# Mutations in a minibinder against 3-hydroxyanthranilate 3,4-dioxygenase

A tryptophan on a strand of an actinomycete 3-hydroxyanthranilate 3,4-dioxygenase marked the site studied here, flanked by a partly hydrophobic helix and an acidic loop. The binder was a helical protein of 73 residues. All structures and outcomes below were computed, and none was tested experimentally.

Target sequence: MARRRMLQAFQAAKDLGNYADVPVMPIDVDPQIILSRNSEPQPFYLAFEEDTVMALMSGTATVRLRESNVNSWSLVPGDHVYVPAGTPHRIEPLEESVMLRYVGNEPAYRAAVFACENCGEELQRLEWQQDLEVDAVAIYSNVVNRFNDDPAVRTCPVCATTAGEISLERLGWPDALAS

Starting binder: SAYDKIEELLDEIEREAFAEAPPDQAREFMRKLRRMVAKLRERAPDISPESAELNMMVLRMLLEKFLERVRNQ

Predicted structure:
Amino acid sequence: MARRRMLQAFQAAKDLGNYADVPVMPIDVDPQIILSRNSEPQPFYLAFEEDTVMALMSGTATVRLRESNVNSWSLVPGDHVYVPAGTPHRIEPLEESVMLRYVGNEPAYRAAVFACENCGEELQRLEWQQDLEVDAVAIYSNVVNRFNDDPAVRTCPVCATTAGEISLERLGWPDALAS
Amino acid sequence: SAYDKIEELLDEIEREAFAEAPPDQAREFMRKLRRMVAKLRERAPDISPESAELNMMVLRMLLEKFLERVRNQ
């Protein structure tokens, strides 16, 4: 489908899955808008190289930021959250939620940051340059598979808790290792 | 280096793609690919091996998308 300069967010979101993060405006629009329809908690914190603004369009969700403190906000439709560049954040839907993000339209780094469920210590950080023409979920699936494949990575160096594997099936994400 | 090999491949693709009269879209894809390689070279001293592999995967995905566009024109 050709992307238009006017976004019908709920119509565009109907076929989107968890954290699809698909661009929905024409390729030359800056800032670009990426859209997802989320029903499961994000399996890792995500950090963007650039500042981003997120808006909850429907549903309810908590957004958790990792800064010097861990901050969180419960969002209702219309709420906006500013996320500074480099700040790991995680979306935790309480129900099916449509989330919109304003992002730069040029390739930029993202990082997936996995934290220990028991003590919050960083277990792994993987970073890549995201281009909006590349399927974000394919990359997120690969990142999760890397985390799942190594119990030593999943074992917290501070408290020794071993994180369980993350279910790609529950997220509706394809198995990226199959290529 | 791996980045040098990618640049050589991009040069070859550019010669072939532009001989077929590619549109502004093909030019934009090549610009993005070269910029991404340049940013990876800059980051290379500080990036983890696992993240370097991930970046190479993303570059491959973007290149495959570009080649599909060229073939379908």

Helix 2 of the starting binder lay along target P107, Y109 and Q129, while helix 3 covered target W128, V134, I139 and V143. Each round compared one mutation with the parent, the best design up to that point.

## K to Y at position 32

Replacing K with Y at position 32, in helix 2, was computed to be unfavorable, and the parent was kept. The lysine had rested on target P107 and formed a salt bridge with D131, whereas the tyrosine lay against target I27. The backbone hydrogen bond between binder M36 and target Q129 also disappeared. A positive charge probably suited this acidic edge better than an aromatic ring.

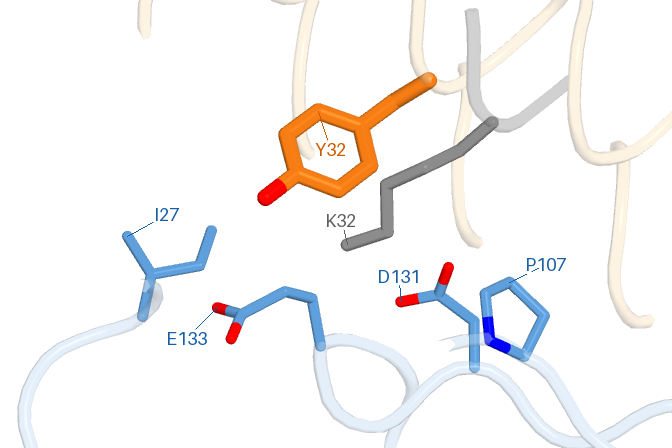
K to Y at position 32 beside target I27, P107, D131 and E133, with the old side chain gray, the new one orange and target residues blue. The close-ups each come from a single predicted structure, whose polar contacts are dashed; a bond that most other predictions lack is treated as absent in the text.

## P to E at position 49

The mutation of P to E at position 49 gave a better predicted binder, which became the parent. Neither side chain, in helix 3, made lasting contact with the target, and a few contacts of helix 2 were lost, so the interface did not explain the gain. Glutamate may have favored the helix, since acidic residues often suit a helix's first turn.

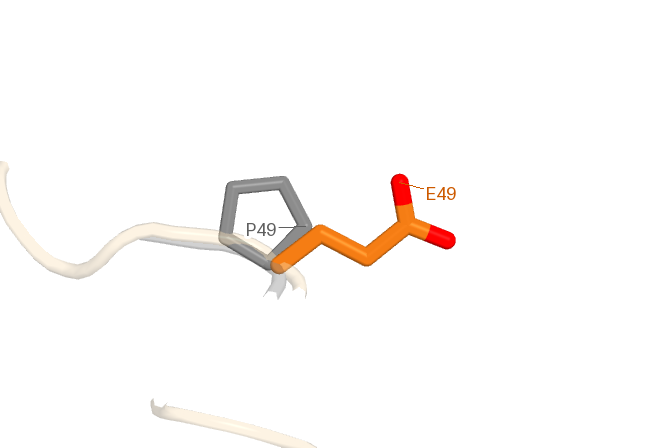
P to E at position 49, with no target residue near enough to be drawn.

## S to I at position 51

Computed binding held steady with S to I at position 51, and the parent stayed. This helix 3 serine had hydrogen-bonded to the backbone of target E127. Isoleucine, lacking a hydroxyl, leaned on target L126 instead, while binder E50 gained a salt bridge with target R146. The new contacts may have offset the lost bond.

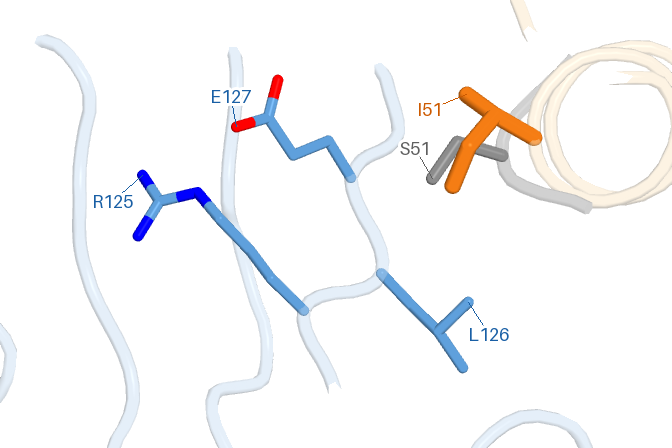
S to I at position 51, with target R125, L126 and E127.

## R to E at position 69

R to E at position 69, late in helix 3, left computed binding about the same and was not adopted. The parent's arginine formed a salt bridge with target E133, while the glutamate had no consistent partner. Binder Q25 and E28 reached target I27, possibly compensating, although E28 also approached the like charge of target D28.

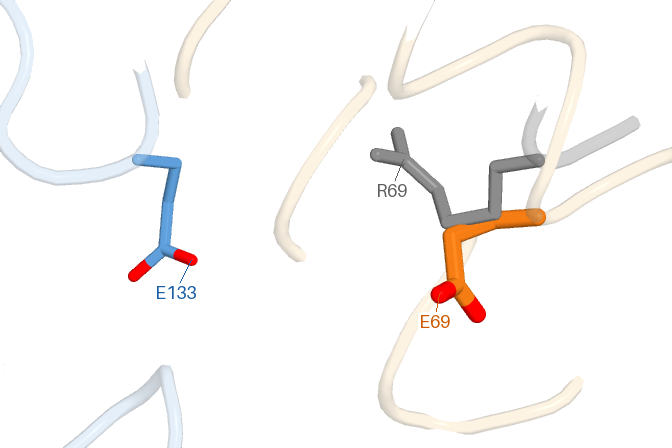
R to E at position 69, with target E133.

## L to K at position 62

L to K at position 62 was computed to be neutral, so leucine remained. From helix 3, it had touched target D131 and V134. The lysine gave up V134 and formed a salt bridge with D131, while binder K32 lost its own bridge to that aspartate. One lysine appeared simply to have taken over from another.

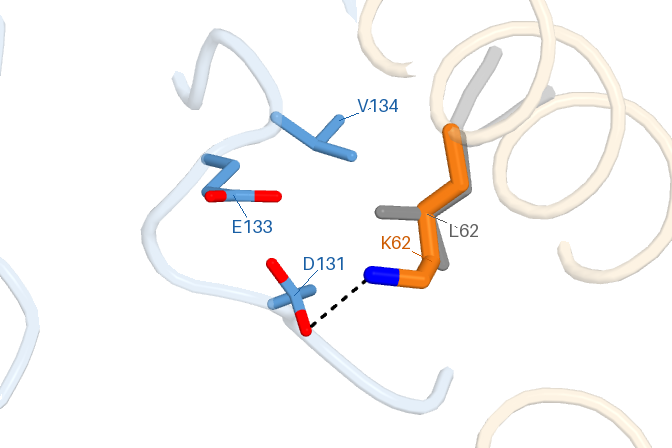
L to K at position 62, with target D131, E133 and V134.

## L to W at position 40

Changing L to W at position 40, in helix 2, yielded neither a better nor a poorer predicted binder, and the parent was retained. Leucine had only grazed target Y109 and Q129, whereas tryptophan settled against Q129. However, binder N55 lost its hydrogen bond to the backbone of target E127, and binder V58 left target W128. The added bulk seemed to trade contacts between the helices.

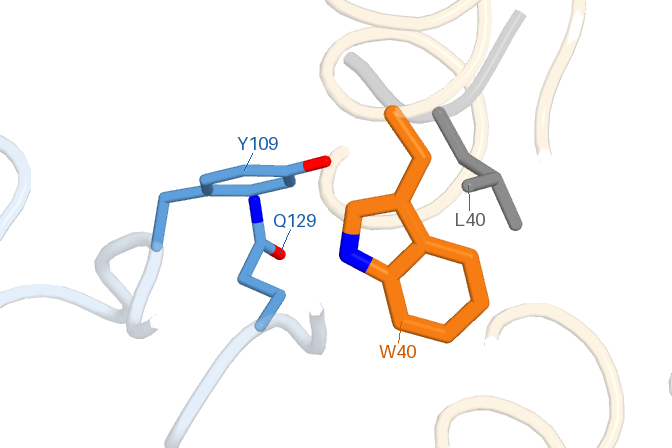
L to W at position 40, with target Y109 and Q129.

## K to R at position 65

With K to R at position 65, computed binding was essentially unchanged, and the mutation was set aside. In the parent, this helix 3 lysine only brushed target E133. The longer arginine hydrogen-bonded to that residue's backbone, but such a bond at the rim probably competed with water and added little.

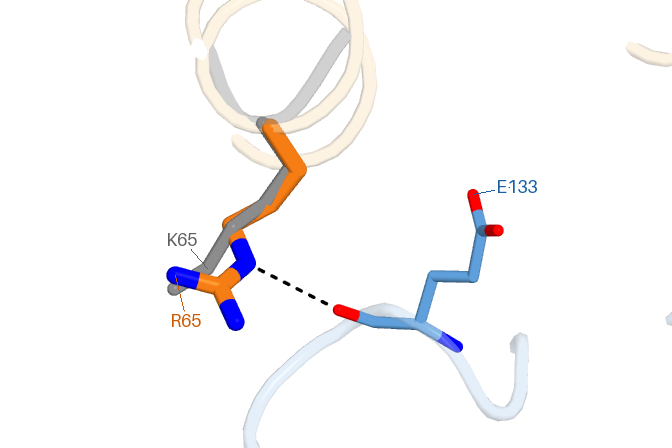
K to R at position 65, with target E133.

## A to F at position 44

Computed binding went up with A to F at position 44, and this design became the parent. The alanine, in the loop between helices 2 and 3, had made no persistent target contact. Phenylalanine reached target Y109 and E127. Binder L40, S51 and L54 gained contacts with target Q129, E127 and I139, respectively, although binder R43 lost its salt bridge with E127. The ring probably helped by covering surface that alanine was too short to reach.

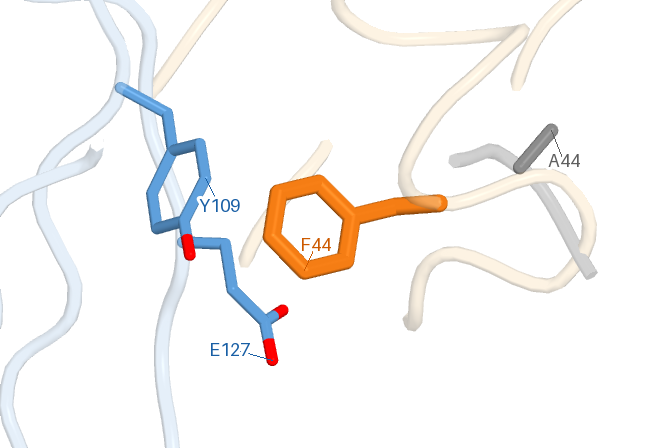
A to F at position 44, with target Y109 and E127 and the old binder overlaid on the new pose.

## R to M at position 43

R to M at position 43 produced a far poorer predicted binder and was rejected. The arginine, at the end of helix 2, had lain against target Y109. The mutant bound differently in the model, with methionine against target D51, T52, V53 and Y82. Arginine's charge and flat guanidinium group may have helped specify the original placement beside the tyrosine and nearby glutamates.

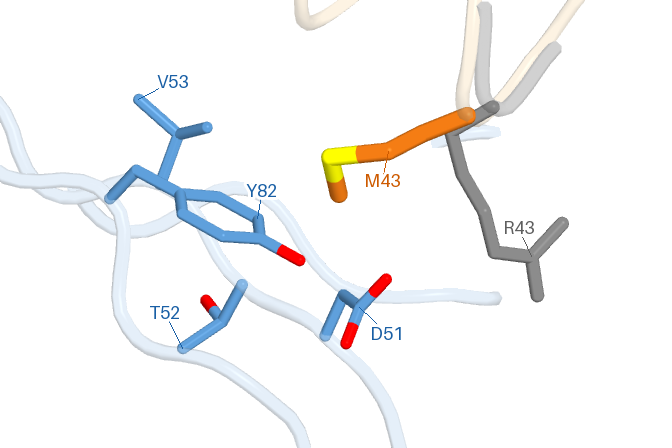
R to M at position 43, with target D51, T52, V53 and Y82 and the old binder overlaid on the new pose.

## M to S at position 57

M to S at position 57, in helix 3, made little difference to computed binding, and methionine was kept. It had covered target A138, I139 and N142, while the small serine only skimmed N142, A178 and S179. Binder M61 picked up A138 and I139, which may have made up for the missing hydrophobic side chain.

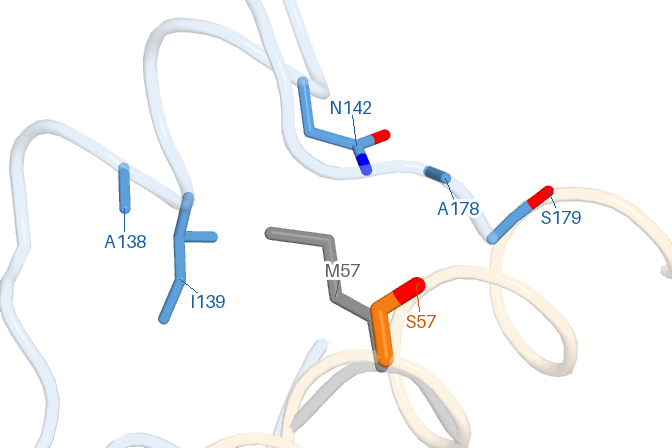
M to S at position 57, with target A138, I139, N142, A178 and S179.

## L to W at position 54

Computed binding went down sharply with L to W at position 54, leaving the parent in place. This helix 3 leucine sat among target W128, I139, N142 and V143. Tryptophan kept those neighbors, reached R146 and hydrogen-bonded to the backbone of E127, but binder S51 lost its bond to that same backbone. Despite its added contacts, the ring was probably too large for the pocket.

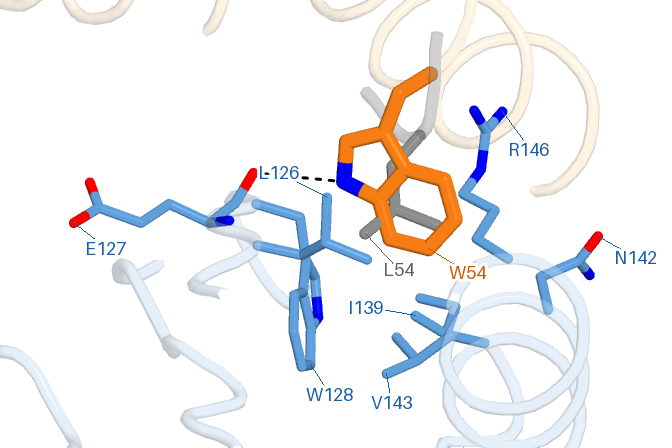
L to W at position 54, with target L126, E127, W128, I139, N142, V143 and R146.

## L to F at position 54

The mutation of L to F at position 54 was computed to be strongly unfavorable and was discarded. Phenylalanine likewise retained leucine's neighbors and extended to target R146, while binder S51 lost its hydrogen bonds to the backbone and side chain of target E127. Both aromatic residues thus disturbed S51, suggesting that a rigid ring here kept helix 3 from seating against the strand.

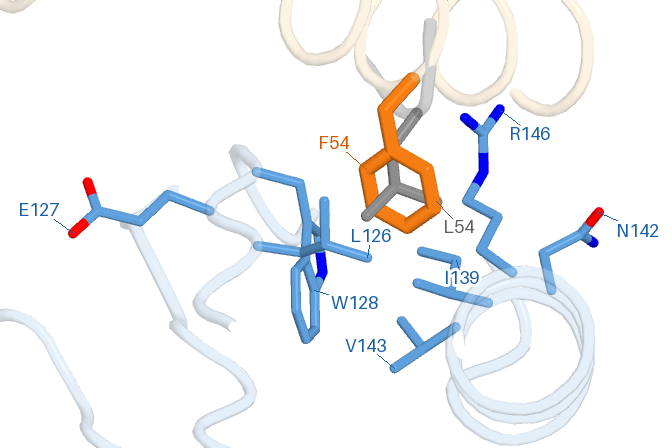
L to F at position 54, with target L126, E127, W128, I139, N142, V143 and R146.

## E to R at position 50

E to R at position 50, early in helix 3, was computed to have little effect, and the parent stood. Glutamate had made only glancing contact with target L126 and R146. Arginine lay along R146 and hydrogen-bonded to its backbone and to target Q124. Bringing positive charges together may have canceled the benefit of those bonds.

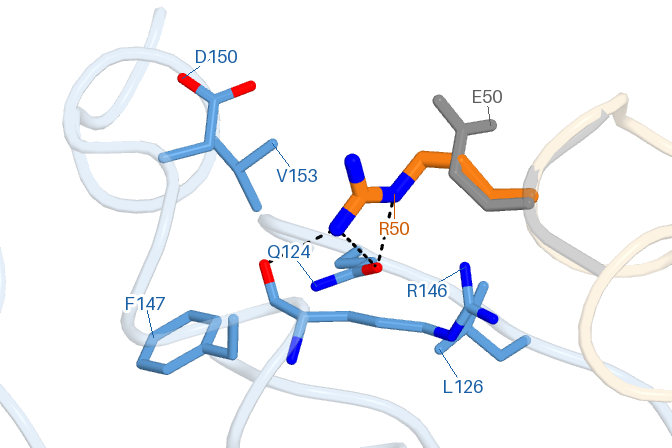
E to R at position 50, with target Q124, L126, R146, F147, D150 and V153.

## M to L at position 57

An equivalent predicted binder resulted from M to L at position 57, which was not carried forward. Leucine preserved methionine's contacts with target I139 and N142, and binder M61 again took over target A138. Together with the serine variant, this suggested a tolerant position whose neighbor could cover for it.

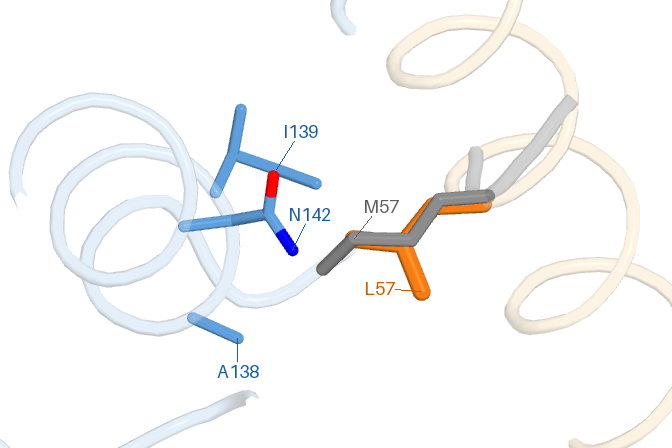
M to L at position 57, with target A138, I139 and N142.

## R to N at position 69

For R to N at position 69, computed binding went down steeply, and arginine was retained. The salt bridge with target E133 vanished and the binder moved to another pose, with asparagine just grazing target P77. Loss of the bridge alone did not explain this, because glutamate had been tolerated here in an earlier parent. Asparagine's low helix propensity may have contributed.

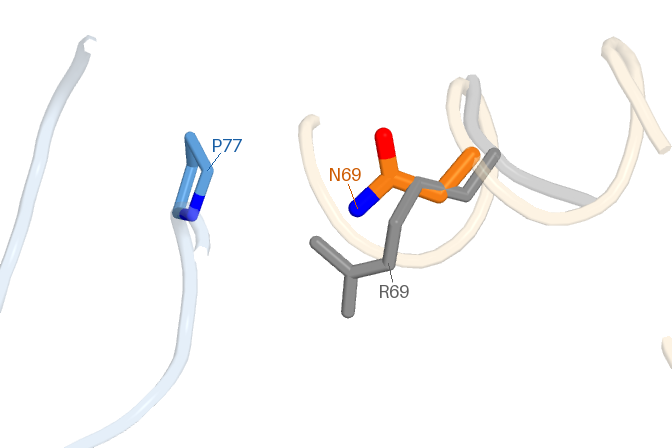
R to N at position 69, with target P77 and the old binder overlaid on the new pose.

## M to V at position 61

Computed binding stayed level after M to V at position 61, so the parent was unchanged. Both side chains reached from helix 3 to target V134, and no other contacts shifted. A short hydrophobic group apparently sufficed here.

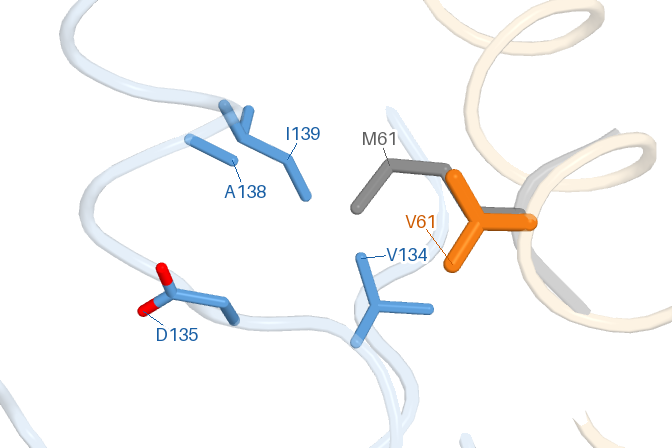
M to V at position 61, with target V134, D135, A138 and I139.

## R to K at position 69

R to K at position 69 was neutral for computed binding and did not replace the parent. Lysine preserved the salt bridge with target E133. All the residues tolerated here (R, K and E) were long and helix-favoring, consistent with a structural role for the position, though not proof of one.

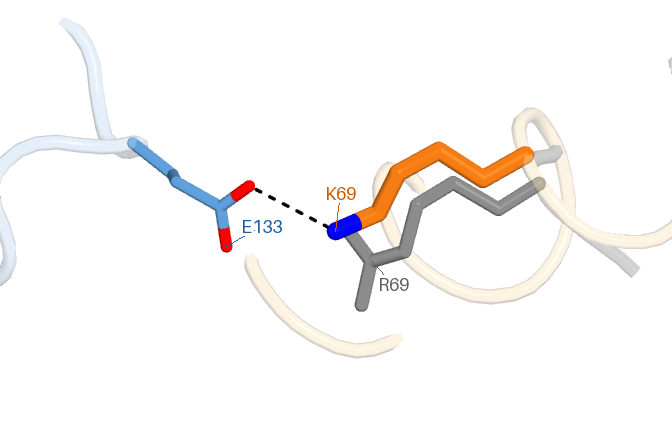
R to K at position 69, with target E133.

## The resulting design

The best design carried P to E at position 49 and A to F at position 44. It was a far better predicted binder than the start, and its interface was modelled with confidence.

Final binder: SAYDKIEELLDEIEREAFAEAPPDQAREFMRKLRRMVAKLRERFPDISEESAELNMMVLRMLLEKFLERVRNQ

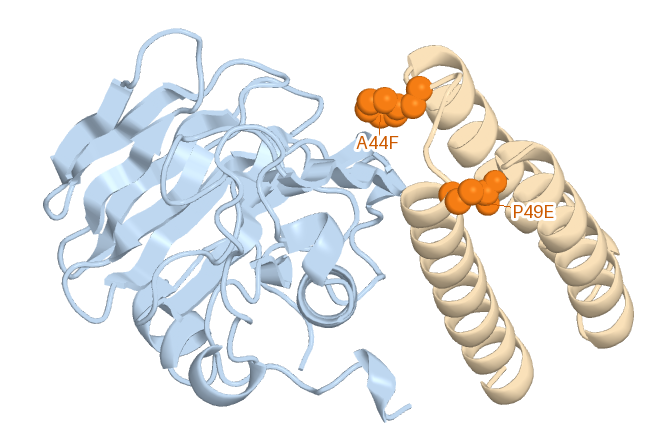
The final complex, with the target pale blue, the binder pale orange and the side chains that differ from the start as orange spheres.

## What the predictions favored at this site

The predictions favored a hydrophobic face on helix 3, with binder L54 and V58 against target W128 and I139. Leucine suited position 54, where aromatic rings were costly. Beside this core, binder S51 and N55 hydrogen-bonded to the backbone of the target strand at E127 and Q129, although S51 was replaceable and N55 was never mutated.

Near target Y109, the predictions favored phenylalanine at binder position 44 and arginine over methionine at 43. Toward target D131 and E133, they preferred lysine to tyrosine at binder position 32, and a long, charged residue to asparagine at 69. Glutamate was preferred to proline at binder position 49, without any steady target contact.

Binder positions 40, 50, 57, 61, 62 and 65 tolerated the mutations tried but gained nothing from them. The changes to avoid were those that crowded position 54, removed the charge at 32 or 43, or put asparagine at 69.